Substitutions in a minibinder against a heavy-metal-associated domain

The target is a heavy-metal-associated domain-containing protein from an Ignavibacteria bacterium, and the sequence used may be just one domain of it.

Target sequence: MTNKYKVTGMTCSHCVAMVQKTLSGIEGLESVIVTLDPPEAEIKMNHHIEISILNSILEKAGNYKLEESENSNSKECAD

The starting binder was a helical protein of 83 residues: SEEELYMLAKRLIRLLAKMMLTPYEVAKIVIRRAKREGISKRRVRRILRRAARDVVREDGLSEEFREMADEQFDALLEKLWNQ

Folding the sequences together gives this model.
Amino acid sequence: MTNKYKVTGMTCSHCVAMVQKTLSGIEGLESVIVTLDPPEAEIKMNHHIEISILNSILEKAGNYKLEESENSNSKECAD
Amino acid sequence: SEEELYMLAKRLIRLLAKMMLTPYEVAKIVIRRAKREGISKRRVRRILRRAARDVVREDGLSEEFREMADEQFDALLEKLWNQ
Repeated sequence: MTNKYKVTGMTCSHCVAMVQKTLSGIEGLESVIVTLDPPEAEIKMNHHIEISILNSILEKAGNYKLEESENSNSKECAD
Repeated sequence: SEEELYMLAKRLIRLLAKMMLTPYEVAKIVIRRAKREGISKRRVRRILRRAARDVVREDGLSEEFREMADEQFDALLEKLWNQ
């Protein structure tokens, strides 16, 4: 199941790489795709992992935070 | 001393550039050392900015990296100093 999150604190490609590396090290995630524009993380999970758990790990990497996206669990751009 | 903290900061920033440390880890190490030596938060911020500028110049890193480092350390100093 794929979830998409907004990511705050990413300002450059080094940030993207850091967030990507940090999230990819979490057990239970199948894939992580991090982009800068838009600043988002698309995460495929083997089982559901709460955003608070993901954030507890990410905050120990730097000034980064995931927020729920209005289109979570979907890339449906109806427009 | 401030000079020793500066040299430590440069080493840690080089490791950050190599993705061997996170910005969080750099900030924690620098803060711990600064408090032990009685160096104020304001002086630590200046030391980190100087160290980032000098590493970028010396190692040929991008200005984008220097700006990111300054932003991360400013935020992390505020977040972590009083913990």

The site comprised two neighbouring stretches of the target, one running from the loop at C12 into the helix bearing H14, M18 and K21, the other from the helical K60 and A61 into the loop at G62 to Y64. All structures and changes in binding described here were computed, not measured.

1. Q72→R changed a glutamine in the binder's fourth helix that hydrogen-bonded to the backbone of target N63 and lay against N63 and Y64. Predicted binding fell sharply relative to the starting design, which was retained. The variant had no reliable pose. A compact, neutral amide can both donate and accept hydrogen bonds, and the longer, charged arginine probably could not reproduce its fit against this loop.

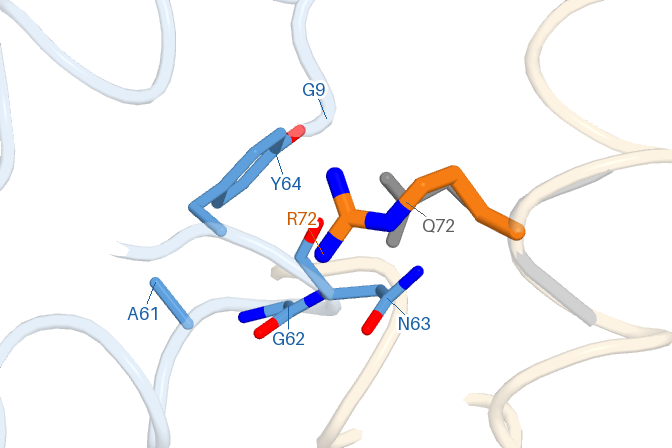
Q72→R, overlaid on the earlier design's pose near target G62, N63 and Y64, with the old side chain in gray, the new one in orange and target residues in blue. Throughout, dashed lines are the polar contacts of just the one model drawn; the text goes by what most predictions agree on, which may be fewer bonds.

2. K79→R replaced a lysine farther along the fourth helix that only grazed target E59. The variant's modelled hold on the target was stronger, and it became the best design so far. The arginine rested against E59 and hydrogen-bonded to its backbone. Since both side chains are positive, the gain more likely came from arginine's reach and its broad guanidinium group than from charge alone.

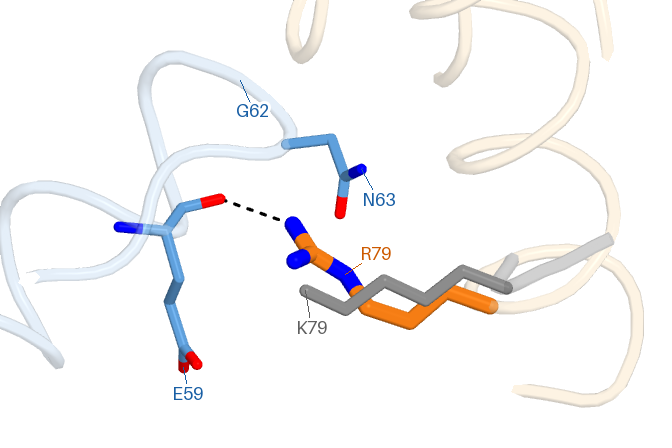
K79→R with target E59, G62 and N63.

3. E64→W put a large aromatic residue in the fourth helix, where the glutamate had made only glancing contact with target C12. Of the two designs, the best so far was predicted to be much the better binder, and it stayed. The tryptophan also just brushed C12, so its bulk bought no new interface. The contacts did not explain the size of the loss.

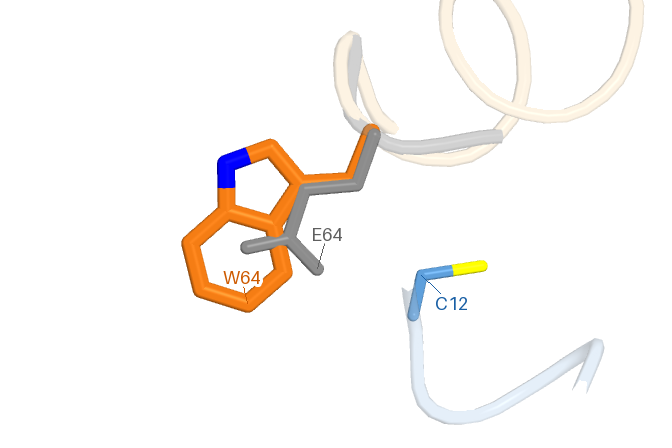
E64→W beside target C12.

4. T22→M was paired with F65→Y. Binder T22, in the loop after the first helix, touched target M18 and A61 and hydrogen-bonded to the A61 backbone, while binder F65 lay against target H14. With both introduced, the computed complex was weaker, and neither was kept. The methionine touched target M18, K21 and A61 but lacked the hydrogen bond, and the tyrosine still met H14. Losing the threonine hydroxyl was a plausible cause, although the tyrosine may have contributed.

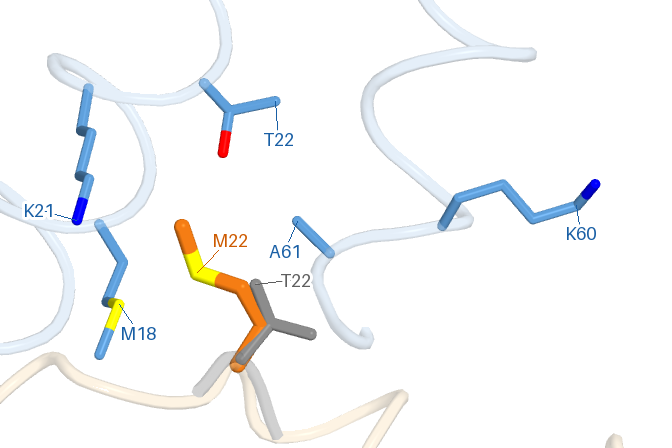
T22→M among target M18, K21, K60 and A61.

5. Y24→R came with E71→L. Binder Y24, in the second helix, lay against target K60 and A61 and shared a backbone-to-backbone hydrogen bond with A61; binder E71, in the fourth, scarcely reached target T11. The pair hurt predicted binding badly and was discarded. No dependable pose emerged. Exchanging an aromatic ring for a positive charge beside target K60 seemed the likelier problem, but the two effects could not be separated.

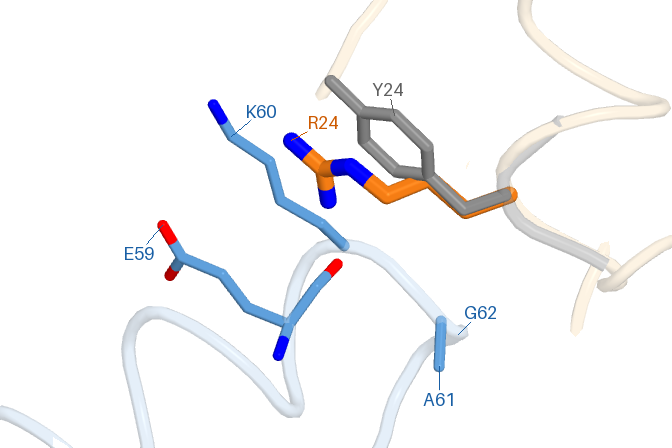
Y24→R, overlaid on the earlier design's pose near target E59, K60 and A61.

6. L16→F and A17→Y enlarged adjacent residues in the binder's first helix. L16 touched target H14 and hydrogen-bonded to it through its own backbone, whereas binder A17 only skimmed H14. In the model, binding rose, making this the best design so far, with R79 still in place. F16 preserved the leucine's contacts and also reached target M18, and Y17 gained a backbone hydrogen bond to H14. Nearby, binder M19 now packed against target K21, and binder P23 against target A61. The larger residues may have seated this whole segment more snugly, though neither could be credited alone.

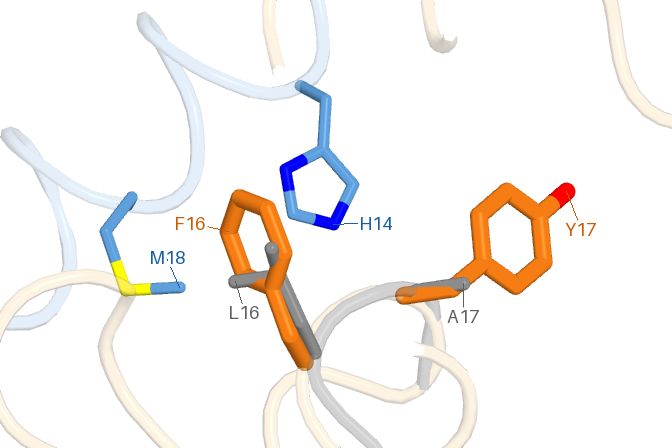
L16→F and A17→Y with target H14 and M18.

7. F65→H and Q72→K both fell in the fourth helix. F65 rested on target H14, and Q72, lying against target N63 and Y64, by now hydrogen-bonded to the backbones of both G9 and N63. The variant's predicted association was far weaker than that of the best design so far, and it was dropped. It could not be placed with confidence. Lysine, like arginine earlier, probably made a poor stand-in for the amide, though the more polar ring at position 65 may also have mattered.

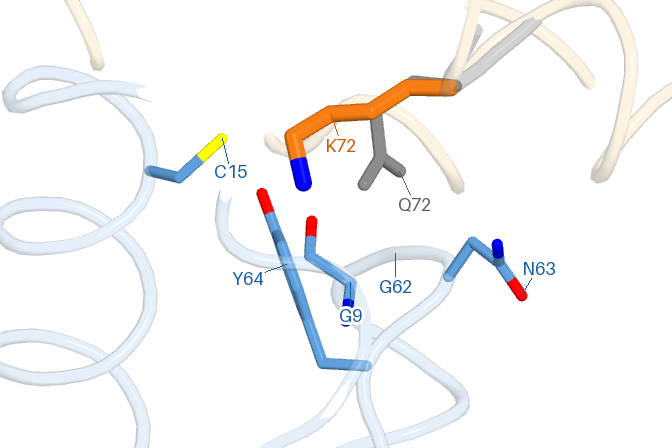
Q72→K, overlaid on the earlier design's pose near target G9, N63 and Y64.

8. P23→D was combined with R79→Q. Binder P23, at the start of the second helix, nestled against target M18, A61 and Y64, and binder R79 held the backbone of target E59. The best design so far was the better predicted binder by a wide margin and remained in place. The variant's pose was uncertain. Aspartate would bring a charge into a largely nonpolar patch, and glutamine is shorter than arginine and uncharged, so either could have been responsible.

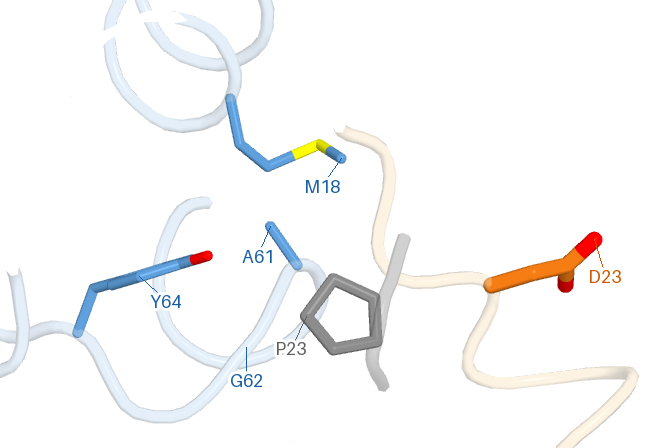
P23→D, overlaid on the earlier design's pose near target M18, A61 and Y64.

9. Y24→L, on its own, replaced the binder tyrosine that covered target K60 and A61 and made a backbone hydrogen bond with A61. The complex was predicted to be much weaker, so the tyrosine stayed. No convincing pose was found. Hydrophobicity alone was apparently not enough here. A flat ring may lie along the lysine's aliphatic stem in a way that neither leucine nor arginine can.

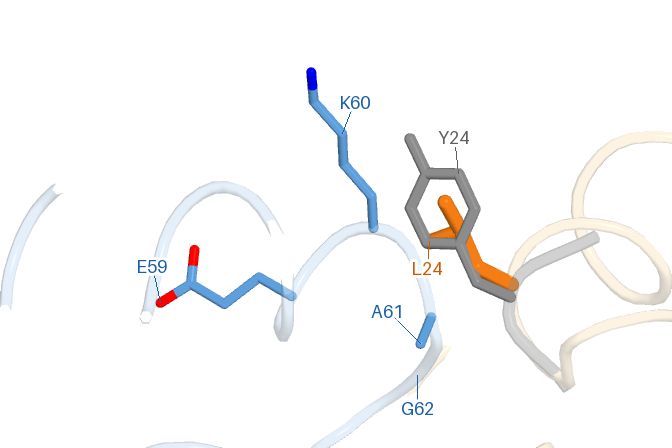
Y24→L with target E59, K60, A61 and G62.

10. L21→A shortened a binder loop residue that had only marginal contact with target M18. The change was roughly neutral for predicted binding, and the leucine was left in place. Alanine made the same faint contact, suggesting that this side chain contributed little to the interface.

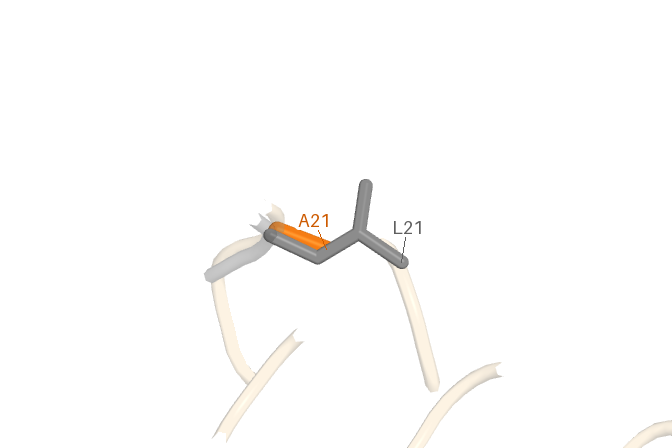
L21→A, with no target residue close enough to be drawn.

11. M19→W was made together with P23→M. Binder M19, in the loop, spread across target H14, A17, M18 and K21, with a backbone hydrogen bond to K21, and binder P23 touched target M18, A61 and Y64. Computed binding dropped steeply, and both substitutions were rejected. The model offered no trustworthy pose. Larger side chains may have crowded two already close-fitting positions, and removing the proline may have loosened the start of the helix, but their shares were unknown.

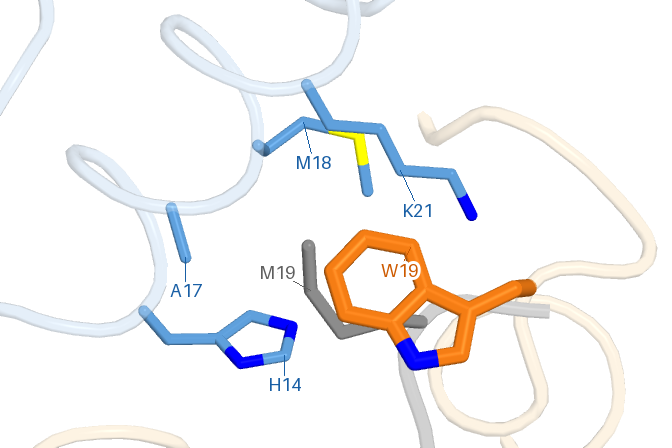
M19→W with target H14, A17, M18 and K21.

12. E64→R and F65→H changed neighbours in the fourth helix. Binder E64 by this stage packed against target C12, and binder F65 against target H14. The variant's modelled grip was far weaker than that of the best design so far, which was unchanged. Its position on the target was unresolved. Charge reversal beside C12 or a more polar partner for H14 could have been the cause; histidine had now appeared in two poor candidates, but never alone.

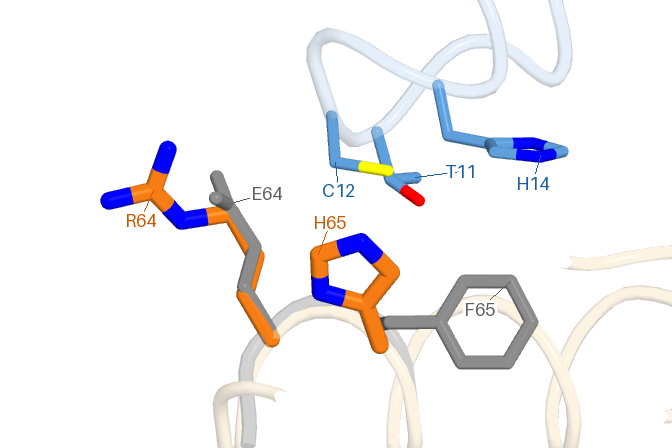
E64→R and F65→H, overlaid on the earlier design's pose near target T11, C12 and H14.

13. Y17→N accompanied R79→M. Binder Y17 hydrogen-bonded through its backbone to target H14, and binder R79 lay along target E59, bonding to its backbone. The prediction strongly favored the best design so far over this variant, which was set aside. N17 kept the backbone bond, but M79 lost E59 and only grazed target N63. That pointed toward position 79, as methionine has no side-chain hydrogen-bond donor, without excluding a role for the tyrosine ring.

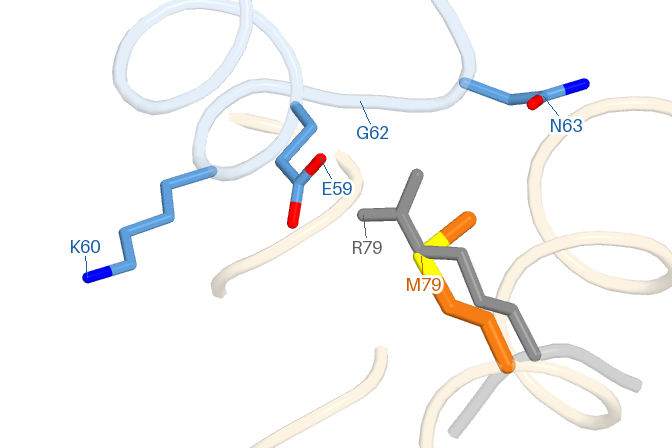
R79→M with target E59, K60, G62 and N63.

14. Y24→F and E71→D were both conservative. Binder Y24 sat against target K60 and A61, backbone-bonded to the latter, while binder E71 had fleeting contact with target T11. Together they gave a weaker predicted complex and were not carried forward. F24 preserved the tyrosine's contacts, consistent with a ring suiting this spot, and D71 had no lasting contact with the target. The cost could have come from the missing hydroxyl or the shorter acid.

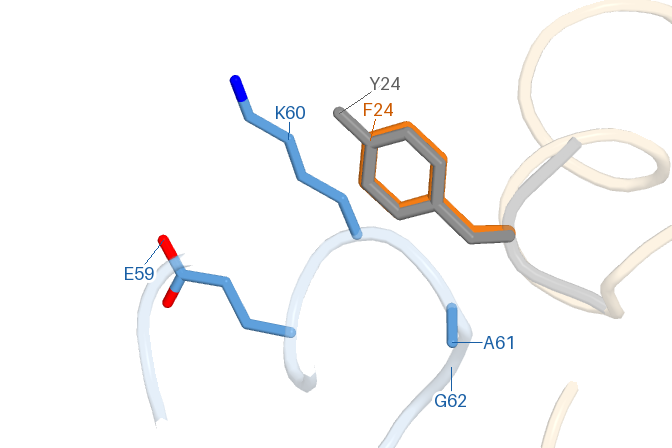
Y24→F with target E59, K60, A61 and G62.

15. E64→Q removed the charge, while keeping the size, of the binder residue packed against target C12. This hurt predicted binding, and the glutamate was retained. Glutamine made only slight contact with C12. All three replacements tried here had removed the negative charge, so the carboxylate may have mattered, although the contacts showed no salt bridge to the target.

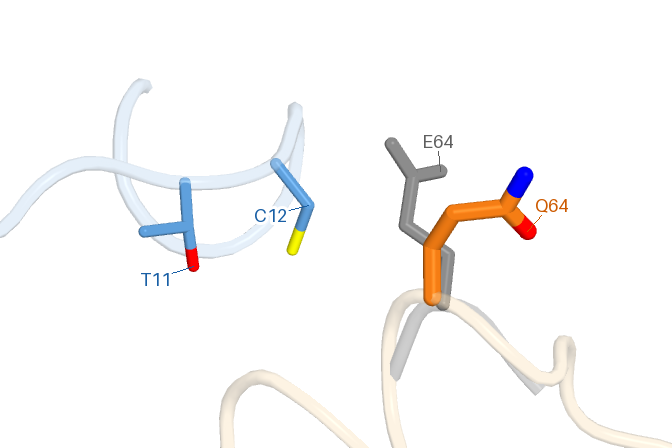
E64→Q with target T11 and C12.

16. R79→K returned the original lysine to the binder position that touched target E59 and hydrogen-bonded to its backbone. Modelled binding declined, and arginine stayed. The lysine left E59 and hydrogen-bonded to target N63 instead. This echoed the second candidate and suggested that positive charge could not replace the guanidinium's particular fit at E59.

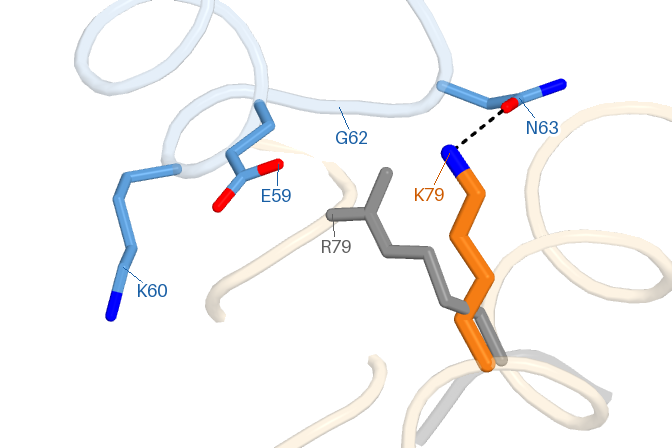
R79→K with target E59, K60, G62 and N63.

The best design overall was candidate 6, carrying L16→F, A17→Y and K79→R. It was predicted to bind far better than the starting design, with a confidently modelled interface.

Final sequence: SEEELYMLAKRLIRLFYKMMLTPYEVAKIVIRRAKREGISKRRVRRILRRAARDVVREDGLSEEFREMADEQFDALLERLWNQ

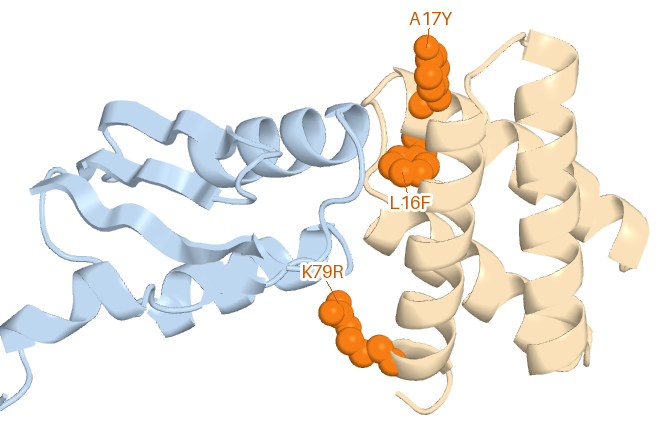
The whole final complex, with the target in pale blue, the binder in pale orange and side chains that differ from the start as orange spheres.

The predictions favored a binder that covered target H14 and M18 with nonpolar side chains while hydrogen-bonding to the target backbone at G9, E59, A61 and N63. The best-supported choices, each tested alone, were tyrosine at binder position 24 against target K60 and A61, glutamine at 72 against target N63, arginine at 79 against target E59, and glutamate at 64 beside target C12. The aromatic binder residues F16 and Y17 helped as a pair. Binder M19, T22, P23 and F65 seemed worth keeping, though they were changed only in combinations, and the contacts of binder M68, A75 and L76 went untested. Binder position 21 tolerated alanine. The predictions argued against positive side chains at 72, nonaromatic ones at 24, losing the acid at 64, and giving up arginine at 79, even for lysine.